How does a binder grip a surface where acidic side chains lie beside a hydrophobic patch and exposed backbone? Each carboxylate or peptide group it covers gives up water and needs a new partner, while the nonpolar patch calls for a matching shape. That is the problem posed by this site on a bacterial DUF3846 domain-containing protein.

The target sequence: MNVLIVEPEKVPREAEIGSSLKDMQEIVDGYIEAVYPYDDPVALVCNEEGKLNGLPLNRKLEDYDIIAGTFFICGLKEDNFDSLPPDLMTKYKEKFAQPEQFVRLGRSIIAVPMEPENEPKQPRQKKEPGHDER

The starting binder, a nanobody: QLQLVETGGGLVKPGGSLRLSCVVSGFSVRLYRMAWVRQAPGKELEWVSDIWGLFGDIYYADSVKGRFTISTDNAKNTLYLQMSSLKPEDTAVYYCARVRSVNGELKMYWGQGTQVTVSS

Computed backbone of the complex, before any changes:
Amino acid sequence: MNVLIVEPEKVPREAEIGSSLKDMQEIVDGYIEAVYPYDDPVALVCNEEGKLNGLPLNRKLEDYDIIAGTFFICGLKEDNFDSLPPDLMTKYKEKFAQPEQFVRLGRSIIAVPMEPENEPKQPRQKKEPGHDER
Amino acid sequence: QLQLVETGGGLVKPGGSLRLSCVVSGFSVRLYRMAWVRQAPGKELEWVSDIWGLFGDIYYADSVKGRFTISTDNAKNTLYLQMSSLKPEDTAVYYCARVRSVNGELKMYWGQGTQVTVSS
Repeated sequence: MNVLIVEPEKVPREAEIGSSLKDMQEIVDGYIEAVYPYDDPVALVCNEEGKLNGLPLNRKLEDYDIIAGTFFICGLKEDNFDSLPPDLMTKYKEKFAQPEQFVRLGRSIIAVPMEPENEPKQPRQKKEPGHDER
Repeated sequence: QLQLVETGGGLVKPGGSLRLSCVVSGFSVRLYRMAWVRQAPGKELEWVSDIWGLFGDIYYADSVKGRFTISTDNAKNTLYLQMSSLKPEDTAVYYCARVRSVNGELKMYWGQGTQVTVSS
């Protein structure tokens, strides 16, 4: 499926990925979580333990949270993940076009713009720390 | 409006069976990790089981493994917990929940619960 990949300190890139759970875990480098922060029929798939695993802070999602590590955006169709449609691919490429750097200011973390890194980061498989009950 | 409504609780003798249902509106049960959690009187919440229907990813607590089965019916937007070989220790209020974990921060949205009582 065609998705938008957003890596720390890089401009977003289009990619074709597999649709299995393992394919997605490889992209985010760990166990996945899906959030649905927008009105568009899209899912944002990220690492559920990104900050705990020490992944670099990536983007701030409006009023939700700072996502750590690589995430991707895919389409939603009939309660399934699907390819991101071309118009939405363009929309979210623009939304995430400006990479962010995160600076601690007292107890707060703020996002500041930075110069983009254009080289894609390859996702890698990791051994899962326990993802059992919470 | 997000709503989770649990039903199917009741009084049952040890060794009996019950099927709990959670009818969901406002979101798709298939797209979210859904959980059953329970609270016995005077005790802390206990995680029973969870499922991410989209991937068929399922977890059971050791205390219920082999006795309980979690499932979803996407057409009815409903989460189920089939309970068998019930024990008095299973007596609790059972809650349906939508679960999110980002950066290890767990956020849950709860139903009102349904009482299960296992007694002679």

Residues are numbered sequentially along each chain, not by an antibody scheme. All complexes here are computed models, so every outcome is a prediction rather than a measurement.

At the start, the nanobody's first binding loop, CDR1, meets target Tyr36 and Asp79. CDR2 covers the hydrophobic patch of Leu21, Met24, Ile32 and Phe81, and CDR3 runs past target Glu33 and Glu48. Each mutant is built from and compared with the parent sequence, the best design up to that point.

Q: What do Ser101→Asn and Asn103→Glu do in the binder's CDR3?

A: They are predicted to weaken binding, and the parent sequence stays. Asn101 trades a backbone hydrogen bond to target Glu33 for bonds to Glu48 and Glu49. Glu103 bonds to the target backbone from Gly50 to Leu52 but releases Ile66. Binder Gly104 also loses its backbone bond to Glu48, so the losses may outweigh the gains.

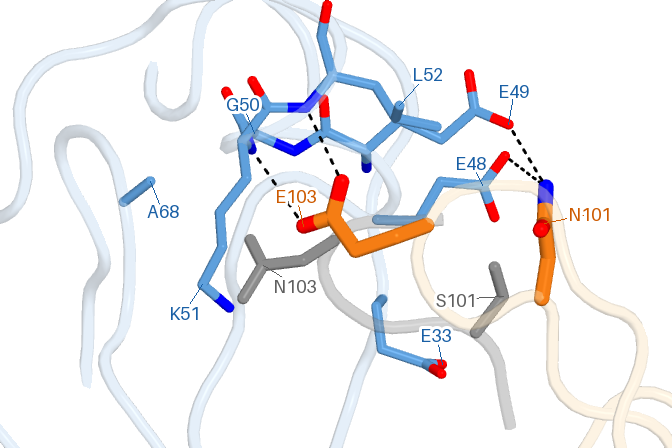
Ser101→Asn and Asn103→Glu near target Glu33, Glu48 and Lys51, with old side chains gray, new ones orange and target residues blue. Throughout, dashed lines are the polar contacts of just the one model drawn; the text counts only contacts that most of the models share.

Q: How does the binder fare with Asp57→Met in CDR2 and Arg100→Gln in CDR3?

A: It ranks higher and becomes the parent sequence. Asp57 has no lasting partner, whereas Met57 reaches target Leu21, plausibly extending the hydrophobic contact. Gln100 stays against target Glu33 and exchanges contact with Val35 for a hydrogen bond to the Ala34 backbone. Binder Arg33 also gains a salt bridge to target Glu48. Either mutation could be responsible.

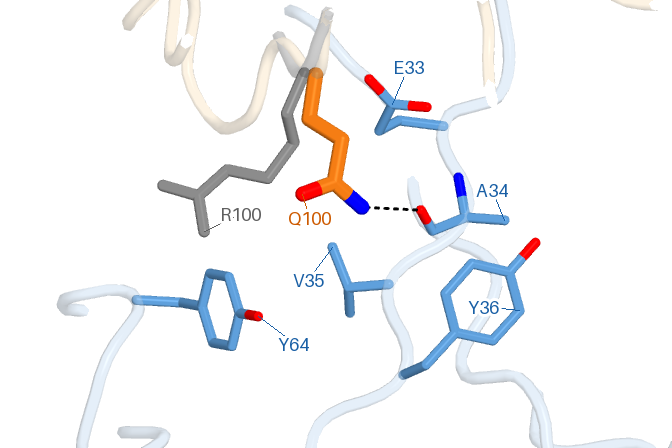
Arg100→Gln beside target Glu33, Ala34 and Val35.

Q: What follows from Leu54→Val in CDR2 with Ser101→Asp?

A: This mutant is expected to be a weaker binder. The shorter Val54 keeps target Phe81 but loses Asn80, and Asp101 only grazes Glu33, without the backbone bond. Binder Gln100 also loses its hold on Glu33 and Ala34, perhaps because the added acid unsettles the loop.

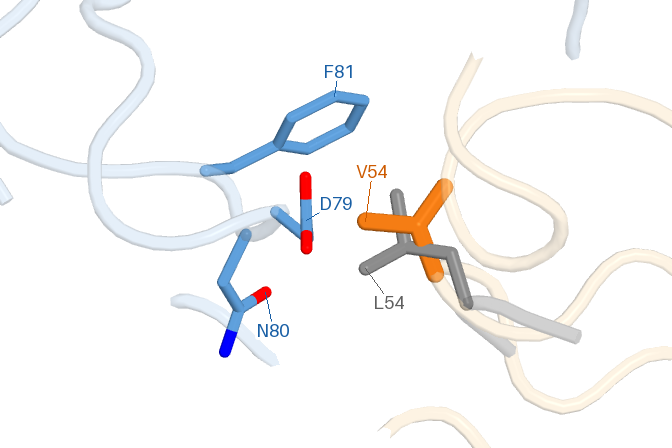
Leu54→Val near target Asn80 and Phe81.

Q: And Phe55→Trp in CDR2 with Asn103→Thr?

A: The pair is predicted to destabilize the complex greatly. Trp55 touches the same hydrophobic residues as phenylalanine, so its contacts reveal no penalty. Thr103 stays against target Lys51 but loses the hydrogen bonds to the Glu48 and Ile66 backbone, a possible cost of putting a branched residue in this loop.

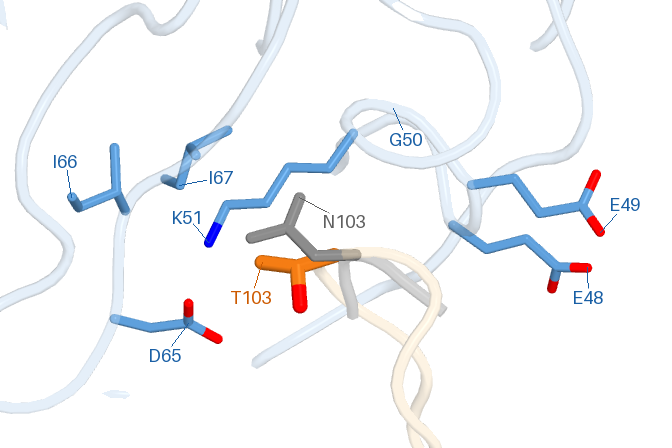
Asn103→Thr among target Glu48, Lys51 and Ile66.

Q: What if Ser101→Asp comes with Tyr32→Val in CDR1?

A: The mutant ranks lower. Val32 still touches target Tyr36. Asp101 keeps the backbone bond to Glu33 this time, but puts its negative charge near target Glu48. Binder Gln100 loses its contacts in both Asp101 mutants, which casts suspicion on the aspartate.

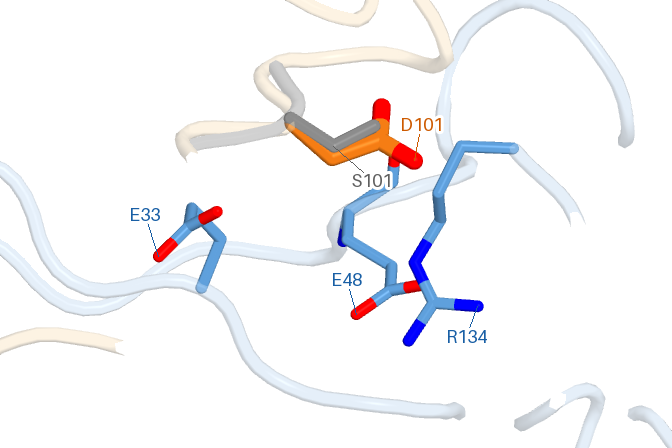
Ser101→Asp with target Glu33 and Glu48.

Q: What happens with Phe55→Tyr and Gly104→Tyr?

A: By the model, the mutant is far less likely to bind, and it cannot be placed reliably on the target. In the parent sequence, Phe55 sits in the hydrophobic patch and Gly104 bonds to the Glu48 backbone. A buried hydroxyl or a crowded CDR3 could be the trouble, though both are inferences.

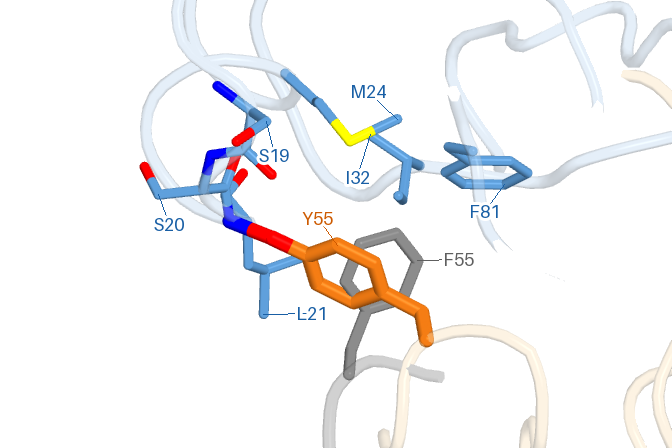
Phe55→Tyr with target Leu21, Met24, Ile32 and Phe81.

Q: How about Ser28→Asp, Arg30→Leu and Leu31→Asp in CDR1, plus Gly104→Ala?

A: This mutant ranks far lower, with no dependable structure for the complex. The original CDR1 residues all contact target Asp79, and Leu31 also lies against Tyr36 and Leu76. The new acids would probably repel Asp79, and leucine lacks arginine's hydrogen-bonding side chain.

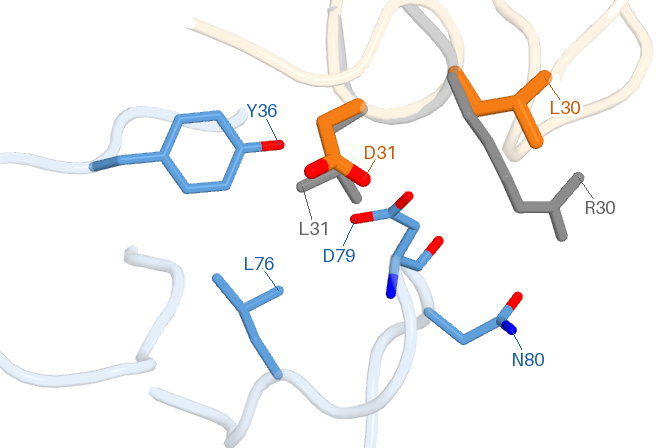
Arg30→Leu and Leu31→Asp, overlaid on the parent's pose, near target Tyr36, Leu76 and Asp79.

Q: What do Ser101→Trp and Asn103→Tyr bring to CDR3?

A: They are predicted to weaken binding. Trp101 touches target Glu48 and Arg134 but gives up the bond to Glu33. Tyr103 keeps its backbone bond to Glu48, shifts another from Ile66 to Ile67, and spreads over Asp65 to Ile67. The broader contact does not readily explain the decline, although covering charged groups with rings may be costly.

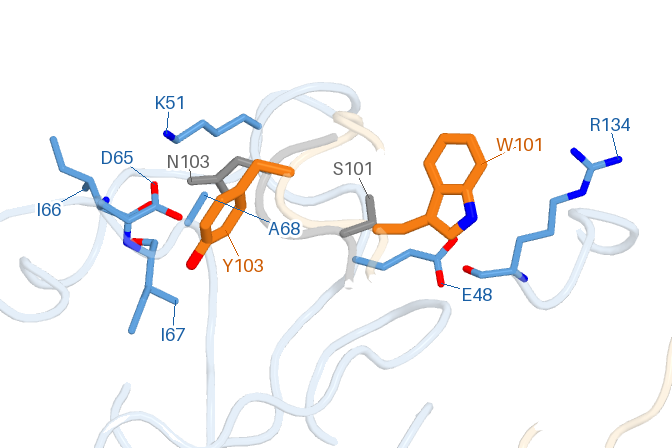
Ser101→Trp and Asn103→Tyr near target Glu48, Asp65, Ile67 and Arg134.

Q: What comes of combining Ser101→Asn, Val102→His, Asn103→Glu and Met108→Val in CDR3?

A: The combination is predicted to strengthen binding and becomes the parent sequence. Where Val102 only brushes the target, His102 hydrogen-bonds to Glu33 and Asp65. Asn101 again bonds to Glu48 and Glu49, and Glu103 to the backbone from Gly50 to Leu52, while position 108 has no steady partner. Binder Arg33 loses its salt bridge, and Phe55 its contact with target Phe81.

Since Asn101 with Glu103 ranks lower in the first mutant, a histidine linking the target's acids is an attractive explanation. However, Val108 and the different parent sequence prevent a clean comparison.

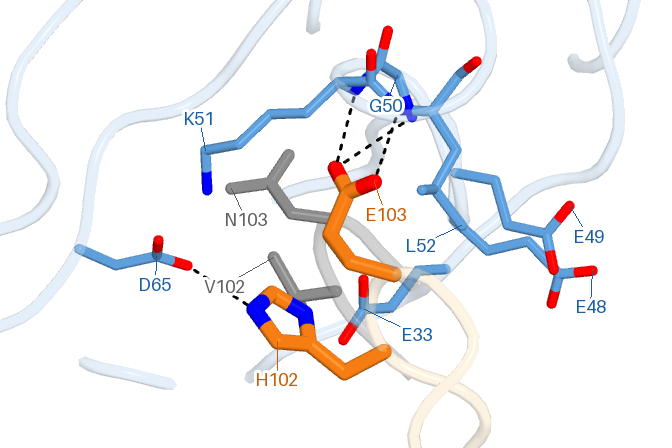
Val102→His and Asn103→Glu with target Glu33, Asp65 and Glu48 through Leu52.

Q: What is the effect of Ser28→Asp and Arg33→Thr in CDR1?

A: A much weaker binder is expected, and its placement is uncertain. Binder Arg33 now only skims target Glu48, whereas Ser28 hydrogen-bonds to Asp79. Replacing that donor with an acid seems the likelier fault, though Arg33 may also support the loops.

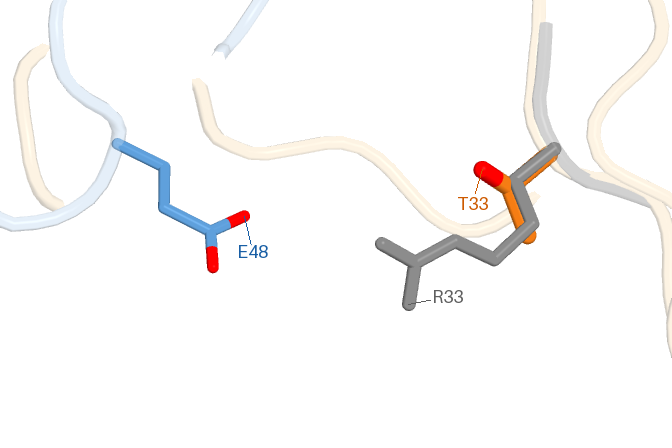
Arg33→Thr, overlaid on the parent's pose, beside target Glu48.

Q: Where do Arg30→His and Phe55→Thr leave the binder?

A: It ranks far lower, and the model finds no convincing arrangement. Histidine may not reproduce Arg30's bond to the target Asp79 backbone, and threonine is probably too small and polar to replace a ring against Leu21, Met24 and Ile32.

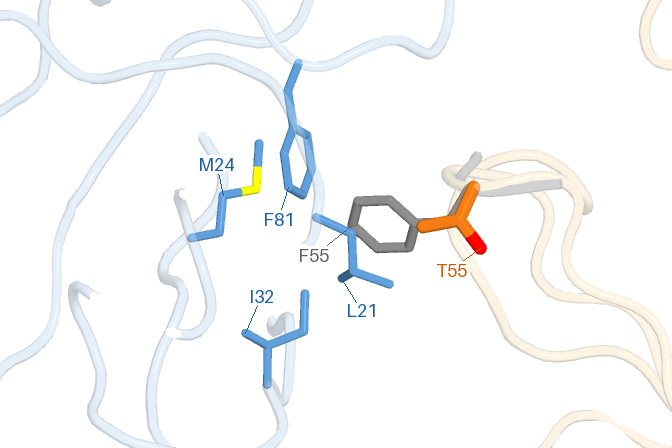
Phe55→Thr, overlaid on the parent's pose, with target Leu21, Met24 and Ile32.

Q: What about Arg30→Ser with Leu54→Phe?

A: These mutations are predicted to weaken binding sharply. Ser30 keeps the hydrogen bond to the target Asp79 backbone but loses arginine's packing there, while Phe54 touches Asn80 and Phe81 as leucine does. Binder Leu31 and Phe55 even gain contact with Phe81, so the contacts do not explain so large a drop.

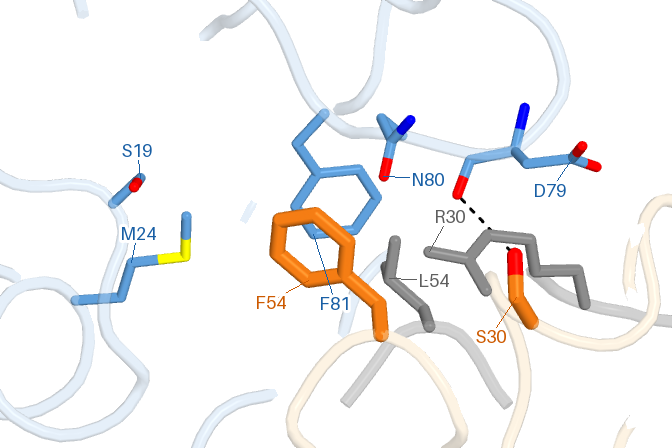
Arg30→Ser and Leu54→Phe near target Asp79, Asn80 and Phe81.

Q: How do Arg30→Lys, Leu31→Tyr, Phe55→Val and Gly104→Leu work together?

A: The model makes this mutant much less likely to bind and yields no trustworthy contacts. Lysine keeps the charge near target Asp79, but tyrosine may crowd Tyr36 and Leu76, and valine may underfill the hydrophobic patch. Leucine adds bulk where Gly104 lightly meets Glu49 and Leu52.

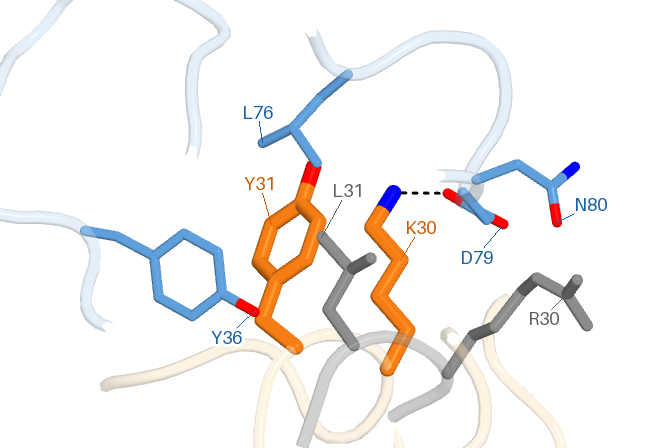
Arg30→Lys and Leu31→Tyr with target Tyr36, Leu76 and Asp79.

Q: What results from Leu54→Asp, Phe55→Ser, Gln100→Arg and Glu103→Arg?

A: The mutant ranks far lower and has no reliable docked position. Asp54 and Ser55 remove the nonpolar side chains facing the target's hydrophobic patch. Arg100 may forfeit glutamine's bonds to Glu33 and Ala34, and Arg103 would bring positive charge toward target Lys51.

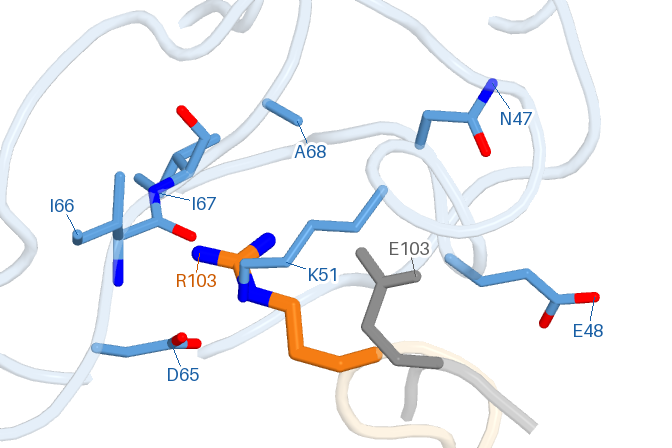
Glu103→Arg, overlaid on the parent's pose, near target Glu48, Lys51 and Asp65.

Q: What do Gly53→Ala in CDR2 and Leu106→Arg in CDR3 do?

A: They are predicted to stabilize the complex, and both are kept. Neither position touches the target steadily, before or after. Binder Phe55 regains target Phe81, while Asn101 loses Glu48 and Glu49. Alanine might stiffen CDR2 and arginine might complement the acidic surface from a distance, but the contacts leave the cause open.

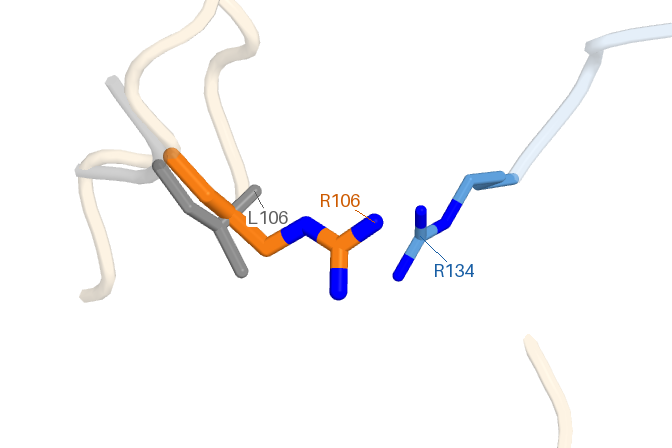
Leu106→Arg with target Arg134.

This last mutant is the best design overall and is expected to be a far stronger binder than the starting nanobody. It carries Gly53→Ala, Asp57→Met, Arg100→Gln, Ser101→Asn, Val102→His, Asn103→Glu, Leu106→Arg and Met108→Val.

Its sequence: QLQLVETGGGLVKPGGSLRLSCVVSGFSVRLYRMAWVRQAPGKELEWVSDIWALFGMIYYADSVKGRFTISTDNAKNTLYLQMSSLKPEDTAVYYCARVQNHEGERKVYWGQGTQVTVSS

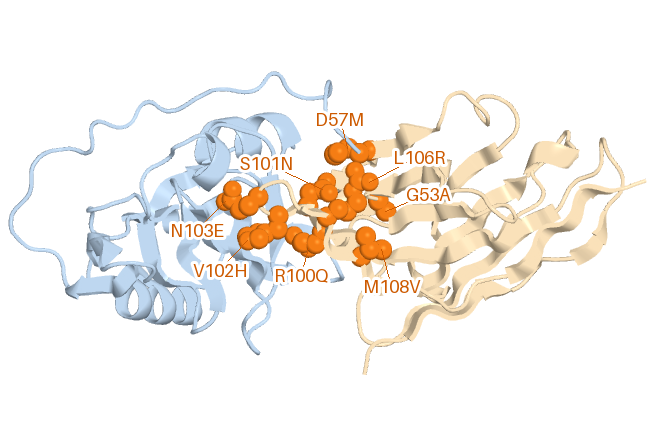
The whole final complex, with the target pale blue, the binder pale orange and side chains that differ from the start as orange spheres.

For this target, the predictions favor a hydrophobic CDR2, with binder Trp52 against Ile32 and Ala34, Leu54 against Phe81, Met57 against Leu21, and Phe55 in the middle of the patch. In CDR1 they favor hydrogen-bond donors, Ser28 and Arg30, facing target Asp79, with Leu31 and Tyr32 against Tyr36. In CDR3 they favor well-placed polar groups: Gln100 for target Glu33 and Ala34, His102 between Glu33 and Asp65, and Glu103 along the backbone from Gly50 to Leu52.

The predictions argue against acids at binder positions 28, 31 and 101, which lie near target carboxylates, and against replacing Arg30, Leu54, Phe55 or Gly104. Because every mutant carries several mutations, these preferences describe patterns across combinations rather than the proven effect of any single residue.